# A nanobody against a DUF1841 domain-containing protein

The surface covered by this nanobody lay on a DUF1841 domain-containing protein from Myxococcota. It comprised several helical stretches and a loop, with mostly nonpolar side chains and a few charged ones.

Target sequence: MTIKDYDVANPPSPEDWLAMDEGARIEAVREAHERTRSPTGQNAIAHATIHVIVESRLAEGHTAVVSAYDRFRAAGIDRHTTIHALASVVTRHIMAVLEQQAAFDQDAADRDFETLDPAAFRRKR

Starting nanobody sequence: QVKLEESGGGLVQAGGSLRLSCAASGSTSSILVMGWFRQAPGKEREFVADIRWANNNTYYADSVKGRFTIYRDNYKNTVYLQMNSLKPEDTAVYYCNALRLLKLRNYWGQGTQVTVSS

Modelled complex:
């Protein structure tokens, strides 16, 4: 199943998202970024992959990720900025695995989600 | 989801060799890294070696560098740890570990005992 009109502001239902093949999720996010001409840095696939991880955690109901998401949204942070903030935690922990030869530590990642501060993301210009 | 099956552990004299194998089965798409950790009684689990799926780069703990070699079968989701010049200090349960990127989830084997007698 392919969703060619993915919109970060209006995502598919959790059920529809989780029914998509993982490659299709990456392509949908990559295409959405291209449609909006959003900056993705030098690696659009890697950027889209991190978005997909966050969206999939939300759709699965992962407690720490959902709690951080709700906290950001309650603070008035738009959905796209909220997803990027959550993605920053994911990126840090993937880099720890690759650069520090550590096993991925879900408890450490969950603590970082729980302490992520919406105030640091307010008033973006 | 993903099942990791280790084999190859056992009892060996110091200076000897063993080869551990870990086969991944199930939903193995998007493996980012696969490798080995070990845990001796009363100690924390420690990194031994891993191999990166995208480029086959390998990384080793200082304590095993030059003695252990990790490699994979390019046609299977299987990694091997060749352990040479074994020392009593290498005695531990060895755990296979895989991280699937898109799930952001560790998978662990049940462990295989390696015992090195002096």
């Amino acid at each position: 199943m392919t969703i060619k009109d993915y919109d970060v502001a209006n995502p598919p239902s959790p059920e529809d998202w989780l029914a998509m093949d993982e490659g299709a999720r990456i392509e949908a996010v990559r295409e959405a970024h291209e449609r909006t001409r959003s900056p993705t840095g030098q690696n659009a696939i890697a950027h889209a992959t991190i978005h997909v991880i966050v969206e999939s955690r939300l759709a699965e109901g992962h407690t720490a990720v959902v709690s951080a998401y709700d906290r950001f949204r309650a603070a008035g942070i738009d959905r796209h900025t909220t997803i990027h903030a959550l993605a920053s935690v994911v990126t840090r922990h993937i880099m720890a695995v690759l650069e520090q030869q550590a096993a991925f530590d879900q408890d450490a990642a969950d603590r970082d989600f729980e302490t992520l501060d919406p105030a640091a993301f307010r008033r973006k210009r | 989801q993903v099942k990791l099956e280790e084999s190859g552990g056992g009892l060996v004299q110091a200076g000897g060799s063993l080869r551990l194998s870990c086969a991944a089965s199930g939903s193995t798409s998007s493996i980012l890294v696969m490798g080995w950790f070990r845990q001796a009684p009363g100690k924390e689990r420690e990194f031994v070696a891993d191999i990166r799926w995208a480029n086959n780069n390998t990384y080793y703990a200082d304590s095993v560098k030059g003695r252990f070699t990790i490699y994979r079968d390019n046609y299977k989701n299987t990694v091997y740890l060749q352990m040479n010049s074994l020392k009593p200090e290498d005695t531990a349960v060895y755990y296979c570990n895989a991280l699937r990127l898109l799930k952001l989830r560790n998978y662990w084997g049940q462990g295989t005992q390696v015992t090195v007698s002096s």

All structures and binding outcomes were computed rather than measured. Each mutant was compared with the parent sequence, the best design up to that point. Mutations always refer to the nanobody, and numbering is sequential along each chain, not by an antibody scheme.

## 1. S30T and L32I

In CDR1, S30 grazed target E22 and L32 rested against target L98. The mutant's complex was predicted to be looser than the parent's. Neither new residue kept a steady contact. Losing the L98 packing may have mattered, though the mutations were not separated.

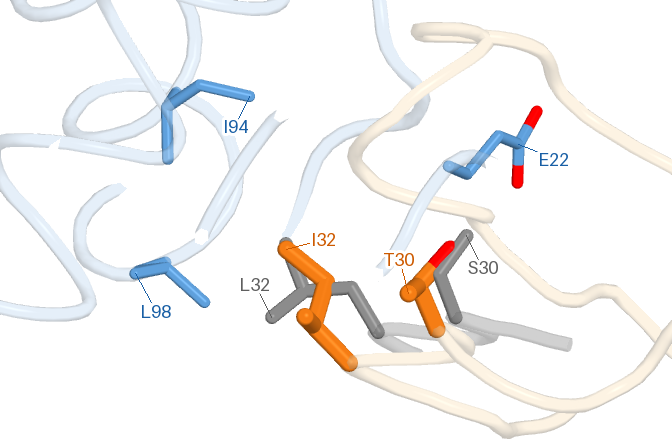
L32I and S30T near target E22, I94 and L98, with old side chains gray, new ones orange and target residues blue. The close-ups each come from a single predicted structure, whose polar contacts are dashed; the description keeps to bonds found in a majority of the models.

## 2. N57E and N106D

N57 in CDR2 had no steady contact, while N106 in CDR3 packed against target F104 and hydrogen-bonded to its backbone. Predicted engagement faded. D106 kept both interactions and added target A103, and E57 stayed clear, so the contacts did not explain the decline.

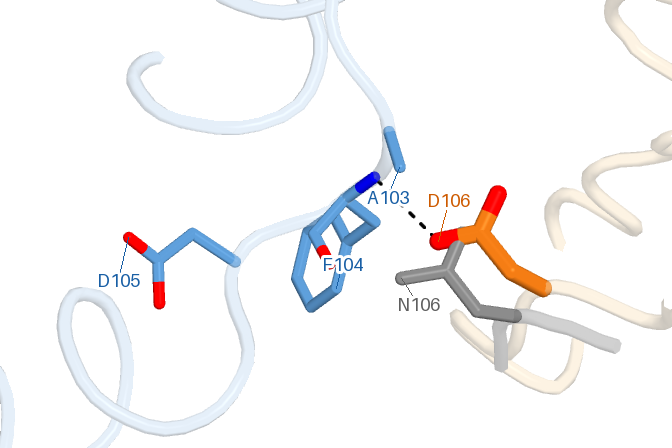
N106D beside target A103, F104 and D105.

## 3. L101F

L101 in CDR3 lay against target T49, I53 and I94. L101F appeared detrimental to predicted binding. The ring kept target T49 and I94 but exchanged I53 for A46 and I50, suggesting that it could not settle where leucine had.

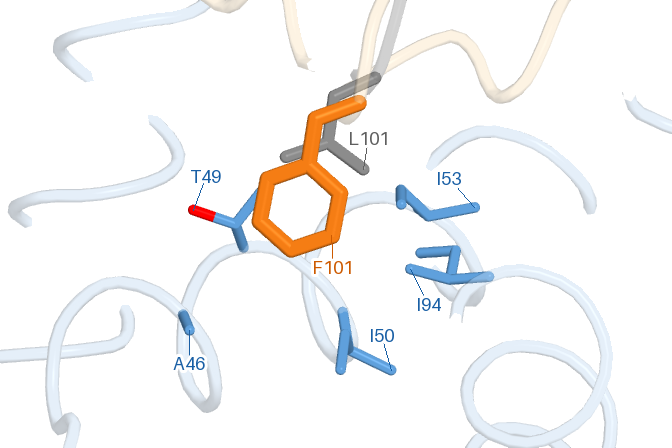
L101F among target A46, T49, I50, I53 and I94.

## 4. L99W and L104I

Both leucines belonged to CDR3. L99 touched target V97 and F104, while L104 nestled among target I53, R57, V90, I94 and F104, with a backbone hydrogen bond to R57. The pair appeared to impair modelled binding severely. No reliable pose emerged, and either the bulky indole or the altered branching could have been responsible.

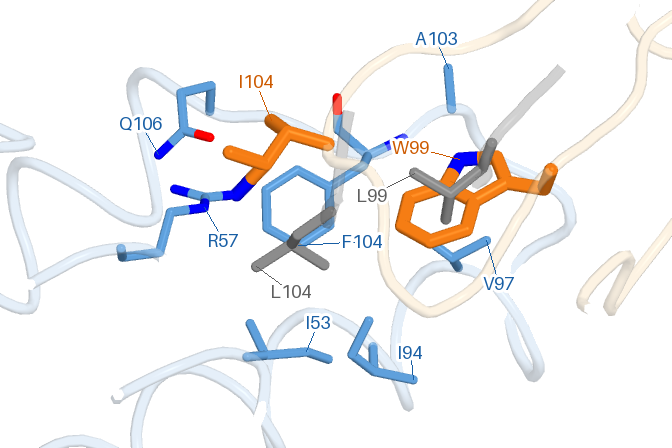
L99W and L104I with target I53, R57, I94, V97 and F104.

## 5. L99M and L104D

The same leucines, both on largely nonpolar surface, became methionine and aspartate. This mutant behaved as a badly compromised binder in the prediction. Again it could not be placed with confidence. Burying a carboxylate among hydrophobic groups is costly, a plausible cause, although L99M may have contributed.

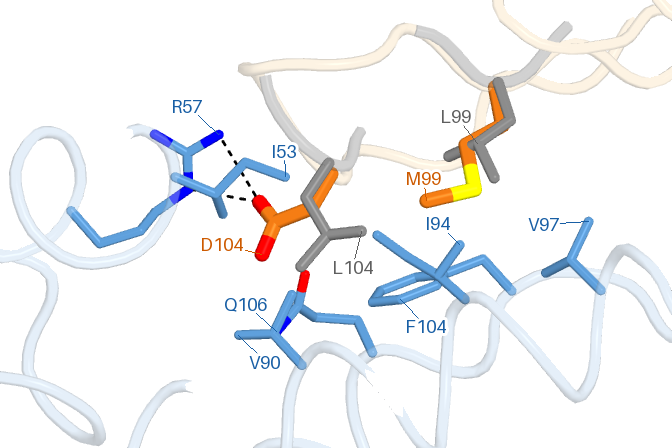
L99M and L104D with target I53, R57, V90, I94, V97 and F104.

## 6. L99F

L99, lying against target V97 and F104, was now changed alone. The predicted complex was tighter than the parent's. F99 kept both partners, although nanobody Y59 lost contact with target Q101. The broad ring probably covered this nonpolar patch more fully. L99F entered the parent sequence.

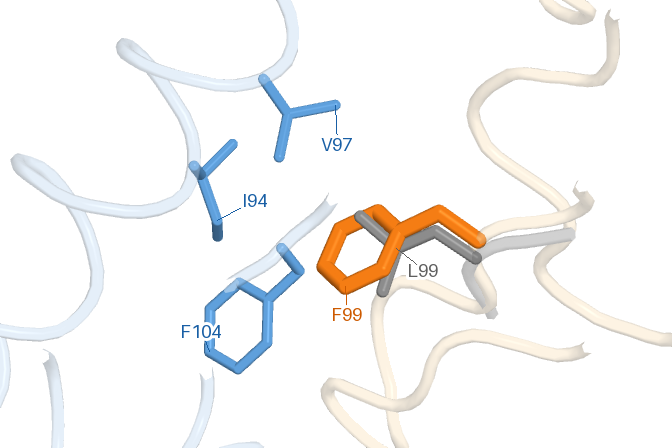
L99F beside target I94, V97 and F104.

## 7. L101A

Alanine replaced the leucine that met target T49, I53 and I94. Predicted engagement remained about steady. A101 only brushed target I53 and I94, while nanobody F99 gained contact with I94, perhaps compensating. The parent sequence kept its leucine.

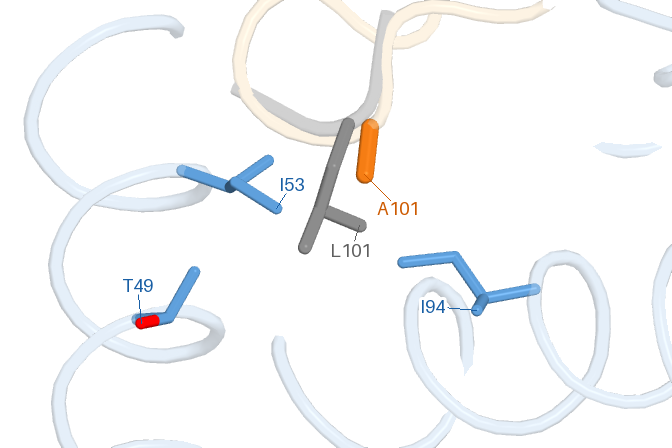
L101A facing target T49, I53 and I94.

## 8. S29Q and F99I

S29 in CDR1 skimmed target E22, and F99 covered target V97 and F104. The pair appeared detrimental to predicted binding. Q29 remained peripheral, and I99 kept both partners and added target A103, but nanobody L104 lost target I53. The branched side chain may have shifted CDR3, though its effect was not isolated.

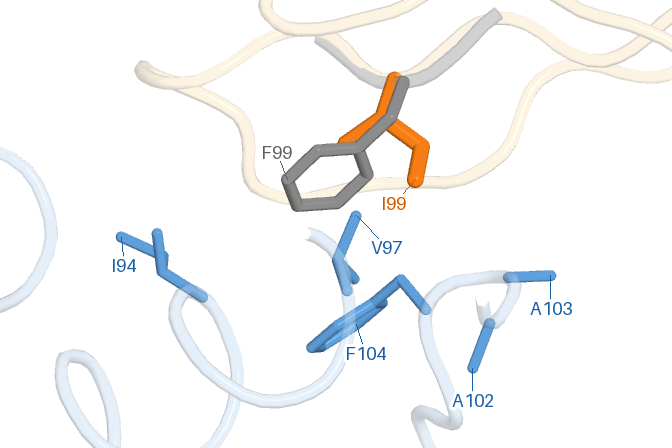
F99I near target I94, V97, A102, A103 and F104.

## 9. N55D and N106S

N55 in CDR2 had no steady contact, and N106 met target F104 through packing and a hydrogen bond. The pair appeared to improve modelled binding. D55 stayed clear, and S106 kept only the packing. Nanobody L102 gained a backbone hydrogen bond to target R57, but K103 approached that like charge, and R100 lost its salt bridge to target E22. These mixed changes offered no clear explanation. Both mutations were carried forward.

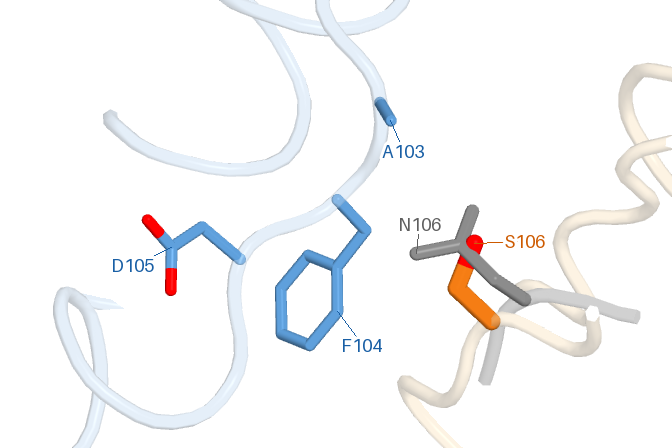
N106S beside target A103, F104 and D105.

## 10. S30T and L104G

S30 lay at the fringe by target E22, and L104 sat among target I53, V90, I94 and F104. The mutant behaved as a far poorer binder in the prediction. T30 made no steady contact, and G104 merely grazed target R57, F104 and Q106. Emptying a hydrophobic pocket and loosening the loop seemed the likelier cause, although S30T could have added to it.

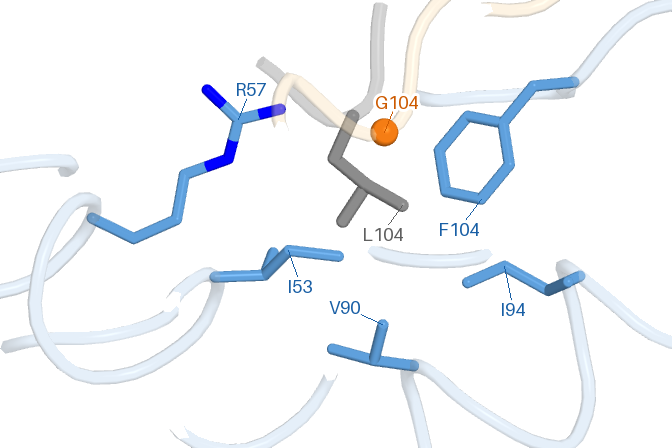
L104G facing target I53, R57, V90, I94 and F104.

## 11. L104W

The same leucine, enclosed by target I53, V90, I94 and F104, became tryptophan. The complex was predicted to be tighter than the parent's. W104 retained those partners and reached target R57 and H93, suggesting that the indole filled space leucine had left open. Nanobody K103 also moved away from the like charge of target R57 and packed against E22, though it lost a salt bridge to target E60. L104W joined the parent sequence.

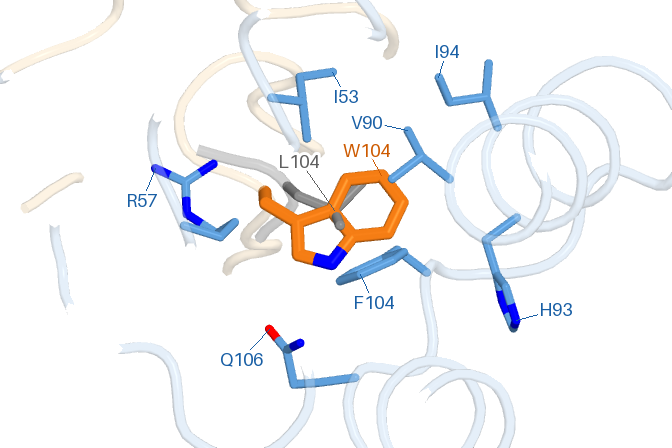
L104W among target I53, R57, V90, H93, I94 and F104.

## 12. N97L and K103Y

In CDR3, N97 brushed target A103, and K103 both packed against target E22 and formed a salt bridge with it. Predicted engagement weakened. L97 had no steady contact, and Y103 kept only the packing. The lost charge pair was a plausible but unisolated cause.

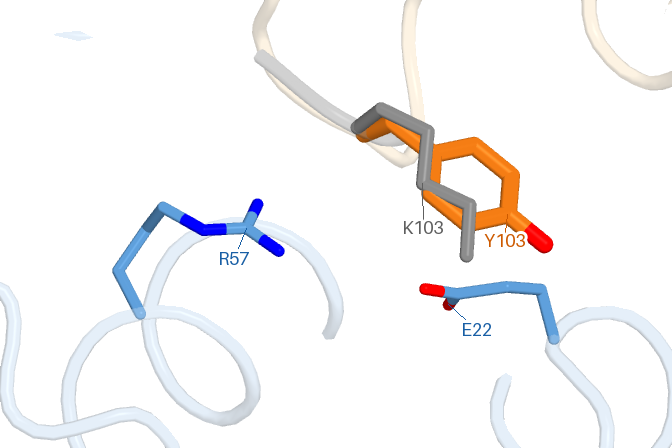
K103Y near target E22 and R57.

## 13. F99G and R105L

F99 rested on target V97 and F104, while R105 in CDR3 lightly touched target F104 and Q106. The pair appeared highly detrimental to predicted binding. No dependable pose was found. Glycine presumably removed both packing and loop stiffness, but the share of R105L was unknown.

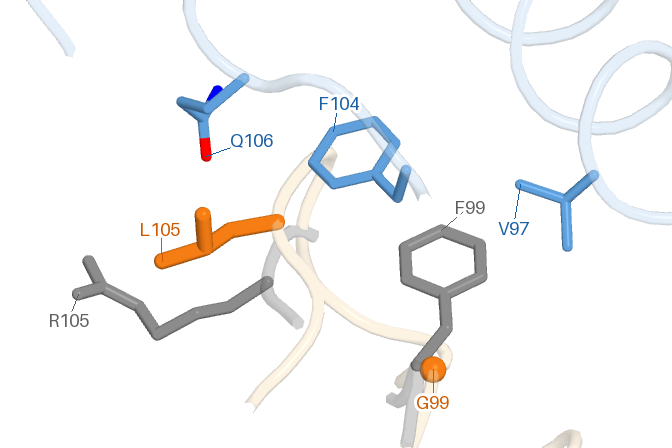
F99G and R105L, laid onto the earlier design's pose, with target V97, F104 and Q106.

## 14. L102W

L102 in CDR3 touched target E22 and I26, and its backbone hydrogen-bonded to target R57. L102W appeared to impair modelled binding. Tryptophan kept these interactions and added target T49, but nanobody K103 no longer packed against E22. The extra bulk may have displaced that neighbor.

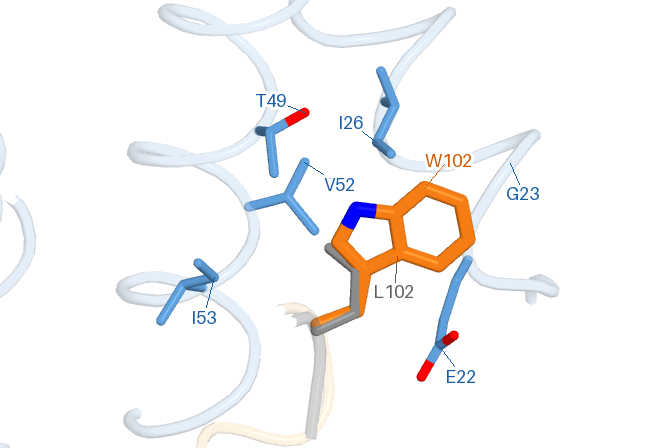
L102W among target E22, I26, T49, V52 and I53.

## 15. Y59I and F99Y

Y59 in CDR2 leaned on target Q101, and F99 on target V97 and F104. The mutant behaved as a compromised binder in the prediction. Both replacements kept their partners, but nanobody R52 lost its packing and hydrogen bond with target L98. That loss, or a hydroxyl on nonpolar surface, might have accounted for the decline.

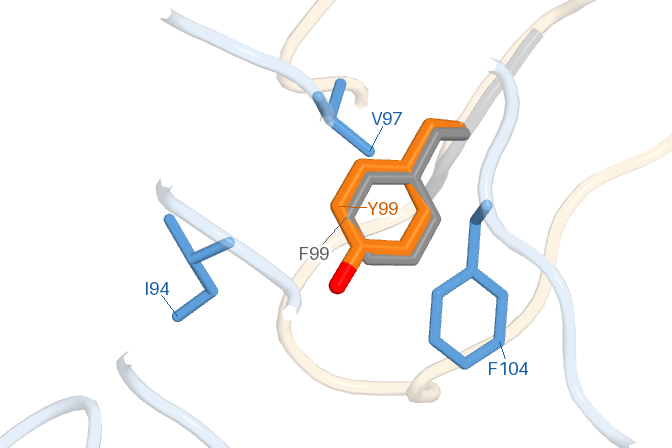
F99Y beside target I94, V97 and F104.

## 16. F99V

Valine alone replaced the ring spanning target V97 and F104. The predicted complex was looser than the parent's. V99 held target F104 but lost V97, probably because it was too short. New contacts from nanobody L101 and L102 to target T49 evidently did not compensate.

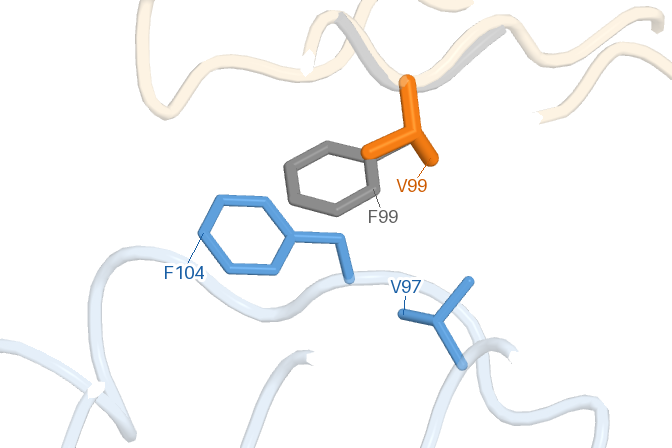
F99V facing target V97 and F104.

## What the target favored

The best design was mutant 11, carrying N55D, L99F, L104W and N106S. Its interface was modelled with confidence, and its predicted binding far exceeded that of the starting nanobody.

Final sequence: QVKLEESGGGLVQAGGSLRLSCAASGSTSSILVMGWFRQAPGKEREFVADIRWADNNTYYADSVKGRFTIYRDNYKNTVYLQMNSLKPEDTAVYYCNAFRLLKWRSYWGQGTQVTVSS

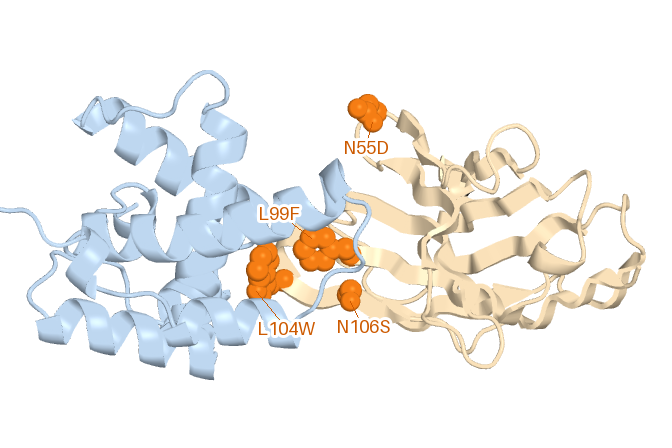
The final complex, with the target pale blue, the nanobody pale orange and side chains differing from the start as orange spheres.

The predictions favored a hydrophobic CDR3 with two aromatic anchors, each supported by a single mutation: phenylalanine at 99 over target V97 and F104, and tryptophan at 104 in the pocket of target I53, R57, V90, H93, I94 and F104. They also favored, less directly, a positive charge at 103 for target E22, and nanobody L32 and R52 against target L98. Aspartate at 55 and serine at 106 were supported only as a pair.

Bulk was not favored everywhere. Position 101 tolerated alanine, whereas phenylalanine there and tryptophan at 102 lowered predicted binding despite touching more residues. The predictions also argued against valine at 99 and, from paired mutations only, against glycine at either anchor and aspartate or isoleucine at 104.